# Editing a minibinder against a phage tail terminator family protein

The target is a phage tail terminator family protein from Oscillibacter.

Target sequence: MITSNDIIAAVSGAVEKLFPSEPVYENLVPQDFSRPCNLVELIGITLGELSPGGVELLYTYRITDFVEVDERHNSHLPLLDLRTMLLVGLFAKGYLKAGDRALKVRSCTTAHNLDFTETTAILSLAYSRTDFDPAAVLPTMEQLTLQTNTKEDTSI

Starting binder sequence: GRPIRVRLTPPGRLELYSEDGEYLAAARIPLPADVEVESATATGDLDEGTFTLNVKFADGTTETYTIRFRDRNR

Modelled complex:
Amino acid sequence: MITSNDIIAAVSGAVEKLFPSEPVYENLVPQDFSRPCNLVELIGITLGELSPGGVELLYTYRITDFVEVDERHNSHLPLLDLRTMLLVGLFAKGYLKAGDRALKVRSCTTAHNLDFTETTAILSLAYSRTDFDPAAVLPTMEQLTLQTNTKEDTSI
Amino acid sequence: GRPIRVRLTPPGRLELYSEDGEYLAAARIPLPADVEVESATATGDLDEGTFTLNVKFADGTTETYTIRFRDRNR
């Protein structure tokens, strides 16, 4: 079973490929980030019904594009529009690959602000109800624990 | 403060985890051609929501990033 970490990595990887000279962040941004850059956030996971034996997880991801601004902290509409169209393009084929799965694009919505755009995608993946049984989850929990024990260094 | 842990996934995704092993965040930093991340360390205070990430690249250069939880209304 793929995780939200696998999916956010796929989304941020697609953004990196689209803008290869620009940083891409997941969930947090540096306080002194340089523009342009993108932030990918998991907004939420919603459970939906598909059938008596099947469910659907809807993963909502938001991509915030901190576009370049002028000295007055303003962008301009053609830049916002161009970057919005490029980001929407990541989802235009209707699917996103993550690991060995393909997530269906349920929706992709956009919003402009003065100095950033937001592109929000809802990505769908079908599961069997038994994928959530405690016995089926235990190996996944052990795998997540192994990921979290892998570190370069930590200090305070 | 509570420490954070860093994982490097080649070729350059730097992942941040809580002490309890929960994925928190990551960064994909543009690299000069053929430069890879050699090591990374993090210091921070999870209670204050501010982390410092120190990255050493294979060419010997270093970069420091201050990571702060973004206000959802920003």

All structures and outcomes here are computed predictions, with no binding measured.

## Trial 1: Y to L at position 65

Problem: What does Y to L at position 65, in the binder's sixth strand, do to the starting design?

Solution: It is expected to enhance affinity, and the variant becomes the current lead. Neither side chain holds a steady contact with the target. The binder's pose shifts, but direct contacts do not explain the gain.

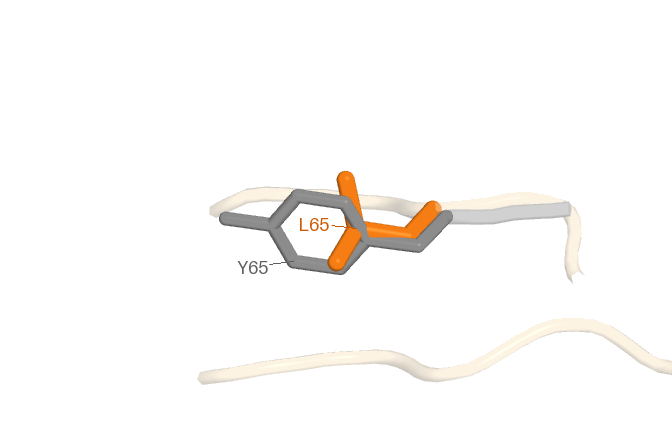
Y to L at position 65, with the old side chain gray and the new one orange; target residues, blue in these close-ups, are too distant to appear. Dashes in these pictures mark polar contacts in a single prediction; the text follows the consensus of the predictions, so the two can differ.

## Trial 2: I to Y at position 67

Problem: How does I to Y at position 67, on the same strand, compare with the current lead?

Solution: The variant is predicted to bind more tightly, so Y67 is kept. Binder I67 touches only target L28, whereas the tyrosine lies against L28, V29 and P30. The pose shifts too: binder L65 reaches target P30, and binder R28 leaves target G13. A broad aromatic ring probably covers this nonpolar loop better than isoleucine can.

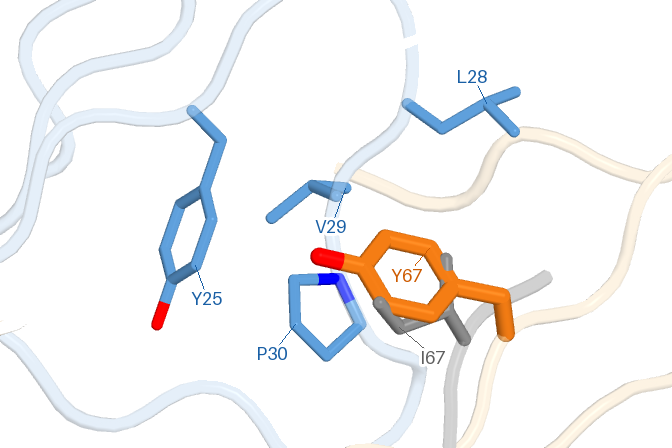
I to Y at position 67, with target Y25, L28, V29 and P30.

## Trial 3: A to W at position 26, R to T at position 68

Problem: What follows from A to W at position 26, in the third strand, with R to T at position 68, in the sixth?

Solution: The pair is expected to reduce affinity sharply and is dropped. No reliable bound arrangement emerges. In the current lead, binder A26 rests against target E26 and shares a backbone hydrogen bond with it, while binder R68 only grazes target Q31. Tryptophan may crowd the paired strands, though the two edits cannot be separated.

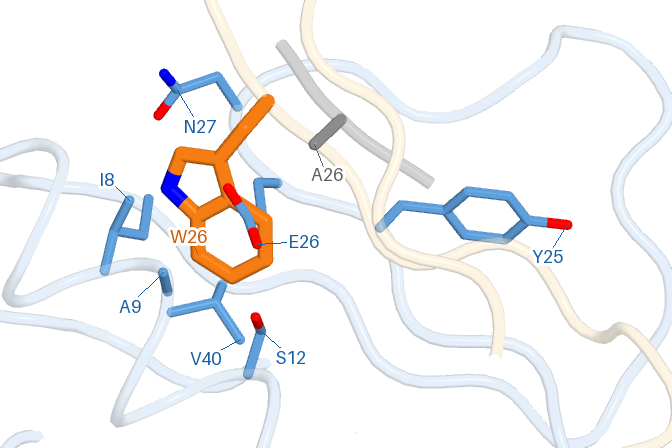
A to W at position 26, overlaid on the earlier pose, with target residues including I8, S12 and E26.

## Trial 4: Y to I at position 23

Problem: How does the binder fare with Y to I at position 23, in the loop before its third strand?

Solution: It is a much poorer predicted binder, so Y23 stays. The tyrosine sits against target N5 and I8 and hydrogen-bonds to target E26. Isoleucine retains only N5, and the pose shifts, bringing binder R28 back against target G13. Losing tyrosine's reach and its hydroxyl, a good partner for a carboxylate, plausibly explains the drop.

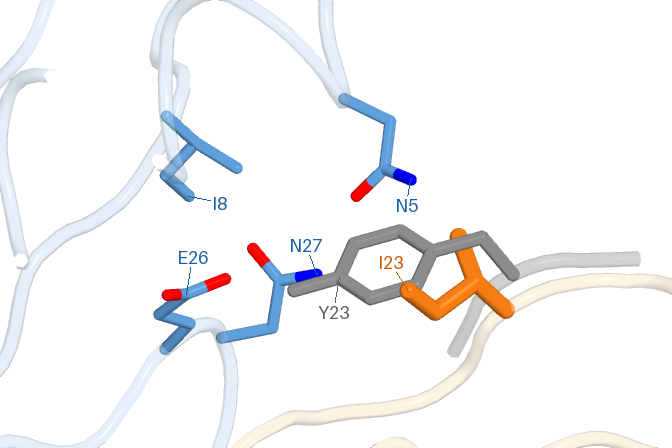
Y to I at position 23, with target N5, I8, E26 and N27.

## Trial 5: A to R at position 26, T to I at position 66

Problem: What happens with A to R at position 26 and T to I at position 66?

Solution: Together they are predicted to impair binding severely, and neither is kept. In the current lead, binder A26 and T66 form backbone hydrogen bonds with target E26 and Q31, respectively. The variant cannot be placed with confidence. Arginine could in principle pair with the glutamate but may lack room, and a contribution from I66 remains possible.

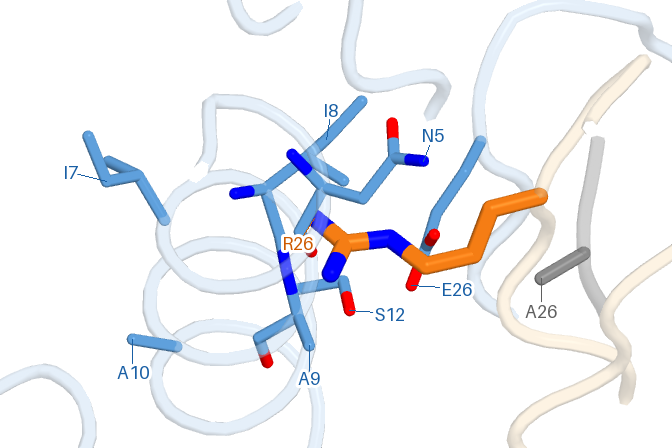
A to R at position 26, overlaid on the earlier pose, with target residues including I8, A9, S12 and E26.

## Trial 6: A to R at position 26, L to F at position 65, R to Q at position 68

Problem: What about A to R at position 26 with L to F at position 65 and R to Q at position 68?

Solution: This variant is predicted to bind far more weakly and is set aside. Its placement is uncertain. The edits replace binder A26 against target E26, binder L65 against target P30, and binder R68 at the fringe of target Q31. Enlarging position 26 is the common thread with trials 3 and 5, which casts suspicion on it without isolating it.

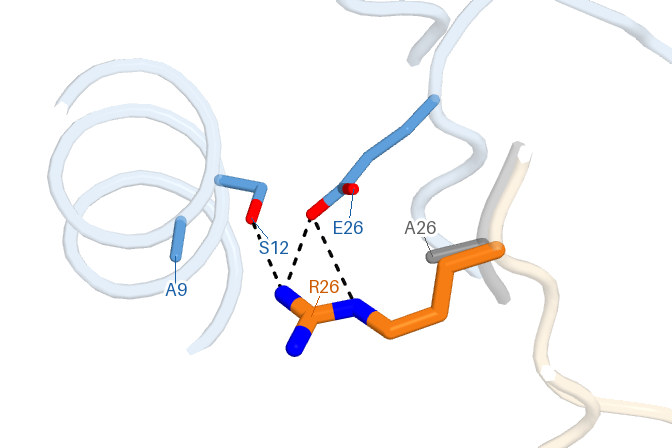
A to R at position 26, with target A9, S12 and E26.

## Trial 7: L to E at position 24, Y to K at position 67

Problem: How do L to E at position 24, in the third strand, and Y to K at position 67 affect the current lead?

Solution: They are expected to reduce affinity greatly and are discarded. Binder L24 hydrogen-bonds through its backbone to target N27, and binder Y67 covers target L28 to P30. With both replaced, no dependable pose is found. Charges may suit this largely nonpolar patch poorly, but either edit could be responsible.

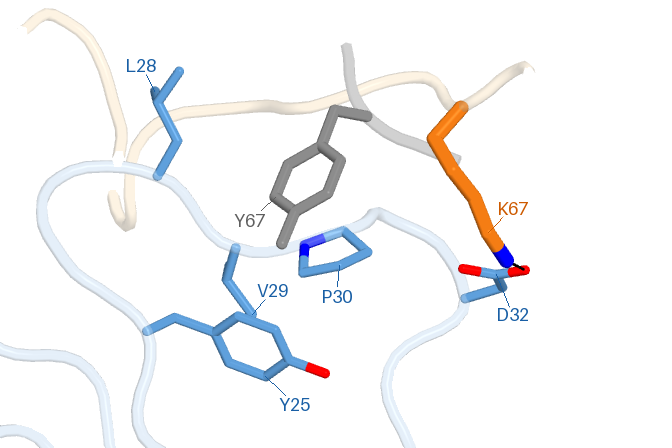
Y to K at position 67, with target Y25, L28, V29, P30 and D32.

## Trial 8: R to I at position 13, A to Y at position 26

Problem: What comes of R to I at position 13, in the second strand, with A to Y at position 26?

Solution: The result is a far poorer predicted binder, and the current lead stands. Binder R13 touches target A9 and forms a salt bridge with target E26, the residue that binder A26 pairs with. The variant has no trustworthy pose. Isoleucine cannot supply the charge and tyrosine may crowd the strand, so both are plausible causes.

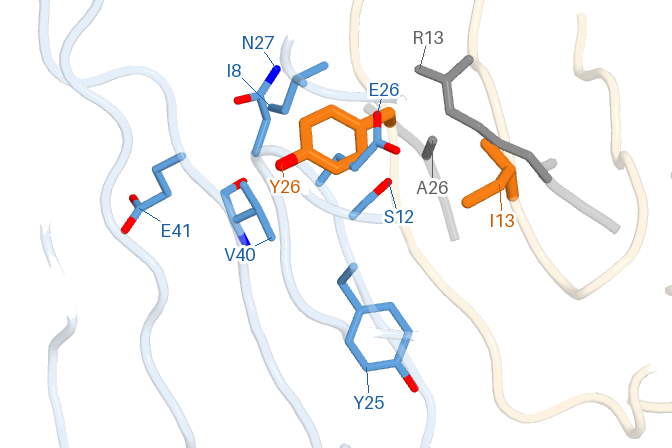
A to Y at position 26 and R to I at position 13, overlaid on the earlier pose, with target residues including I8, S12 and E26.

## Trial 9: Y to F at position 17, T to E at position 41

Problem: What is the effect of Y to F at position 17, in the second strand, and T to E at position 41, in the fourth?

Solution: The pair is predicted to improve binding, and both edits carry forward. Neither position steadily touches the target, before or after. Elsewhere, binder R13 settles against target E26 and binder E15 gains a hydrogen bond to target N5, while binder Y23 stops resting on target N5 and I8. The benefit appears indirect and cannot be assigned to either edit.

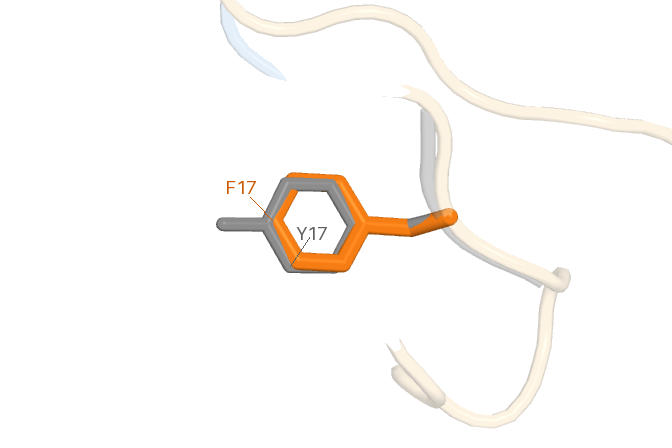
Y to F at position 17, with the old binder overlaid on the new pose and no target residue near enough to show.

## Trial 10: G to N at position 12, V to I at position 37, F to L at position 69

Problem: How does G to N at position 12, in the second strand, fare alongside two loop edits, V to I at position 37 and F to L at position 69?

Solution: The variant is a better predicted binder and becomes the current lead. None of the three old residues has a steady target contact. Now binder N12 hydrogen-bonds to target E16 and binder L69 meets target L28, while I37 remains unengaged. Binder Y23 regains target N5, and binder R13 loses its packing against target E26 but keeps the salt bridge. An amide suits the glutamate and leucine suits the nonpolar loop, though their separate contributions are unknown.

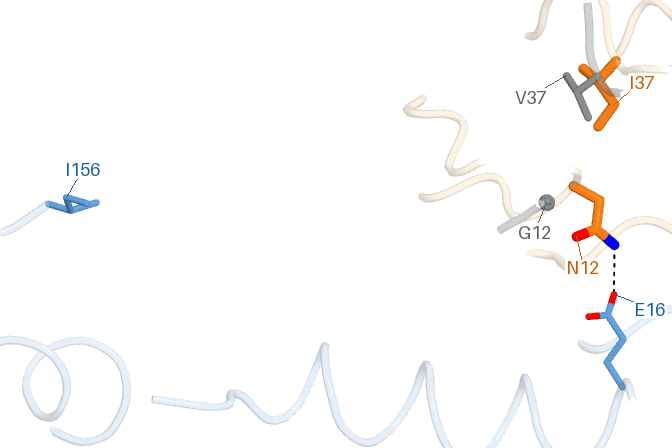
G to N at position 12 and V to I at position 37, with target E16 and I156.

## Trial 11: R to T at position 28

Problem: What does R to T at position 28, in the third strand, do?

Solution: Predicted affinity is about the same, and R28 is retained. The arginine hydrogen-bonds to target S12 and the backbone of A9, lies along S12, G13, E16 and V24, and forms a salt bridge with E16. Threonine keeps just a contact with E16 and the backbone hydrogen bond to V24. Arginine's extensive network therefore seems dispensable here.

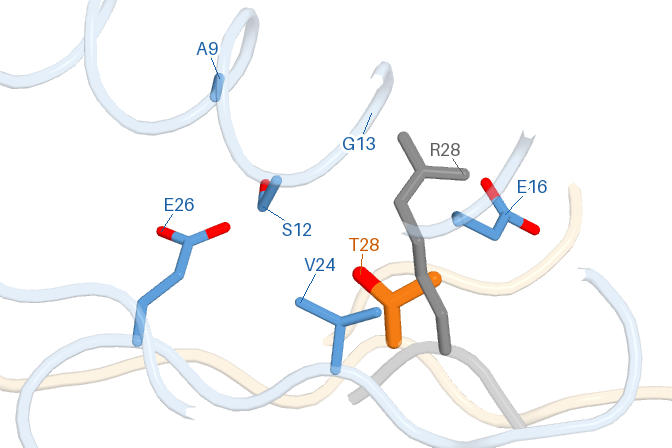
R to T at position 28, with target A9, S12, G13, E16, V24 and E26.

## Trial 12: P to K at position 30

Problem: What happens with P to K at position 30, in the loop after the third strand?

Solution: Binding is predicted to be essentially unchanged, so the proline stays. Binder P30 lies against target S21, E22 and P23, whereas lysine touches only S21. This loop contact apparently contributes little.

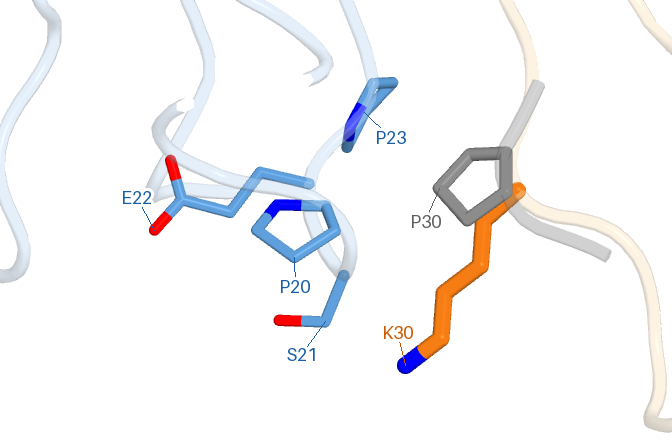
P to K at position 30, with target P20, S21, E22 and P23.

## Trial 13: A to V at position 26

Problem: What does A to V at position 26 do on its own?

Solution: It is predicted to impair binding severely and is rejected. Alanine pairs with the backbone of target E26, but with valine no convincing pose forms. Valine normally favors strands, so the likely trouble is space: even two extra methyl groups seem too much.

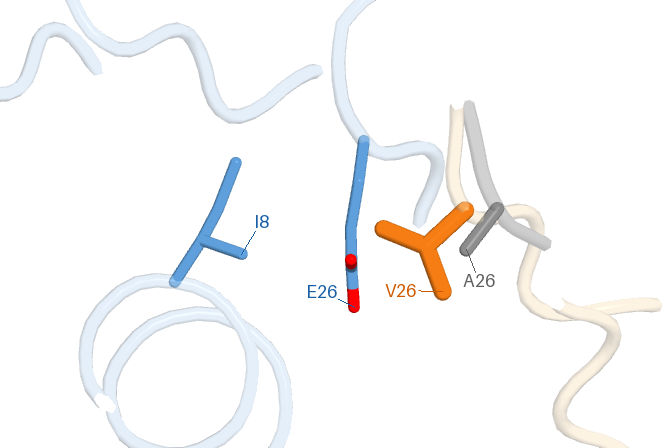
A to V at position 26, overlaid on the earlier pose, with target I8 and E26.

## Trial 14: L to F at position 24, L to Y at position 65, T to Q at position 66

Problem: How does the current lead respond to L to F at position 24, L to Y at position 65 and T to Q at position 66?

Solution: Expected affinity hardly moves, and none of the edits is adopted. Binder F24 keeps the backbone hydrogen bond to target N27 and adds contact with target L28. Binder Y65 rests on target P30, as leucine does. Binder Q66 preserves the backbone bond to target Q31 and adds one to D32. The extra contacts bring no net predicted gain.

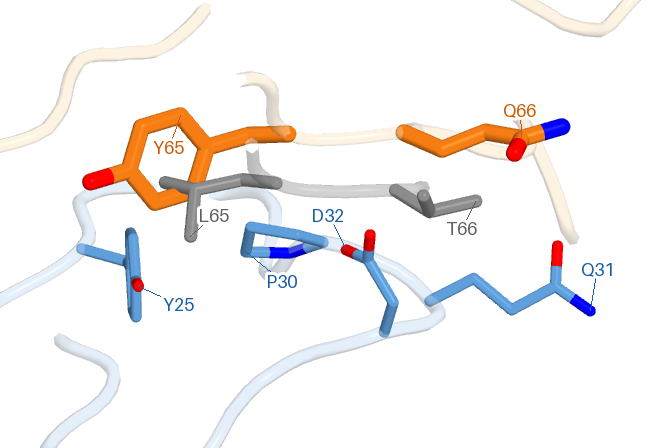
T to Q at position 66 and L to Y at position 65, with target Y25, P30, Q31 and D32.

## Trial 15: R to E at position 28

Problem: What is the outcome of R to E at position 28?

Solution: The variant is predicted to bind much more weakly and is dropped. Arginine spans the target's helix and strand, forming a salt bridge with E16; glutamate yields no reliable pose. Since neutral threonine is tolerated, the lost bridge alone is an unlikely cause. Repulsion from target E16, and perhaps E26, fits better.

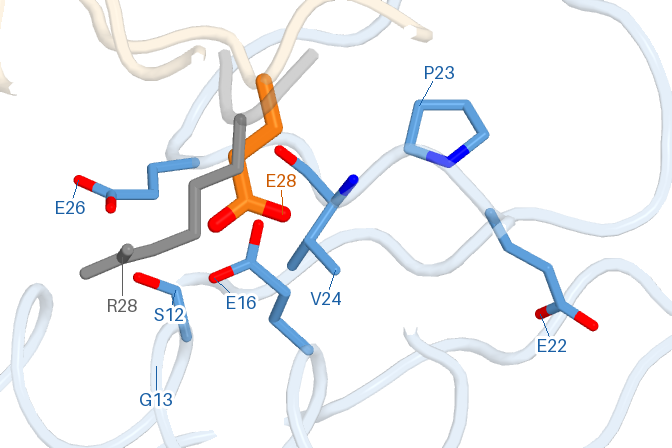
R to E at position 28, overlaid on the earlier pose, with target residues including E16, V24 and E26.

## Trial 16: L to Y at position 65

Problem: What does L to Y at position 65 do alone, restoring the starting residue?

Solution: The two designs are comparable predicted binders, and L65 stays. Either side chain rests on target P30. Leucine's advantage in trial 1 thus seems to depend on the surrounding sequence, which has since changed.

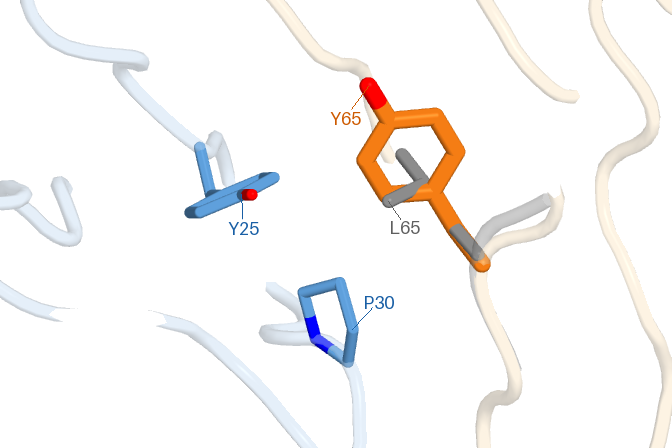
L to Y at position 65, with target Y25 and P30.

## Trial 17: A to L at position 26

Problem: How does the binder fare with A to L at position 26?

Solution: The edit is expected to reduce affinity greatly and is not kept. Binder L26 loses alanine's contact and backbone pairing with target E26, forming a backbone hydrogen bond to target N27 instead. Binder L24 loses its own bond to N27, binder Y23 leaves target N5, and binder R28 leaves target G13. The larger side chain appears to push the strands out of alignment.

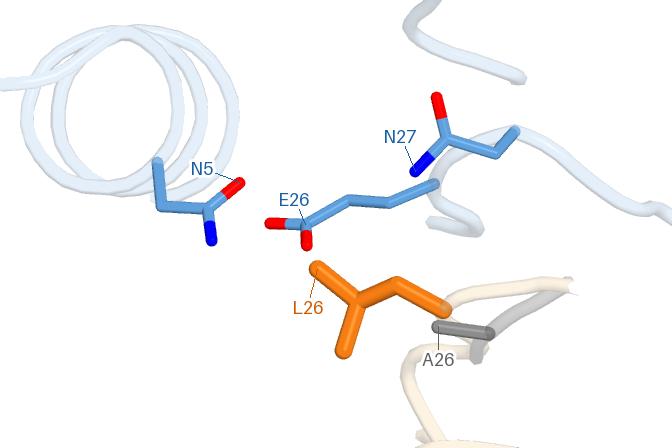
A to L at position 26, with the old binder overlaid on the new pose and target N5, E26 and N27 shown.

## The final design

The best design comes from trial 10. It carries N12, F17, I37, E41, L65, Y67 and L69, has a confidently modelled interface, and is predicted to bind far more tightly than the start.

Final sequence: GRPIRVRLTPPNRLELFSEDGEYLAAARIPLPADVEIESAEATGDLDEGTFTLNVKFADGTTETLTYRLRDRNR

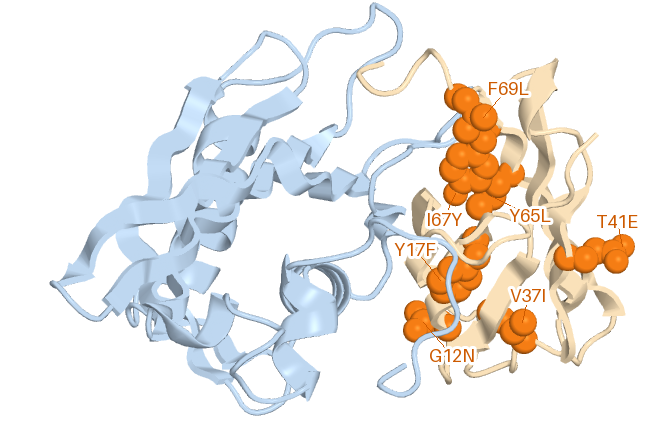
The final complex, with the target pale blue, the binder pale orange and side chains that differ from the start as orange spheres.

## What this target wants from a binder

The predictions favor backbone pairing between binder positions 26 and 28 and target E26 and V24, supported by backbone bonds from binder 24 and 66 to target N27 and Q31. Position 26 appears to need a very small side chain: every variant with something larger than alanine is a much poorer predicted binder, including valine and leucine tried alone.

Around target E16 and E26, the predictions favor hydrogen-bond donors and positive charge: binder Y23 and, with less direct evidence, R13 and N12. Binder position 28 accepts arginine or threonine. Against target L28 to P30, they favor an aromatic ring at binder 67, flanked by leucine or tyrosine at 65 and possibly leucine at 69.

The main things to avoid are bulk at binder position 26, negative charge at 28 and isoleucine at 23. Introducing charges at 24 and 67 together is also disfavored.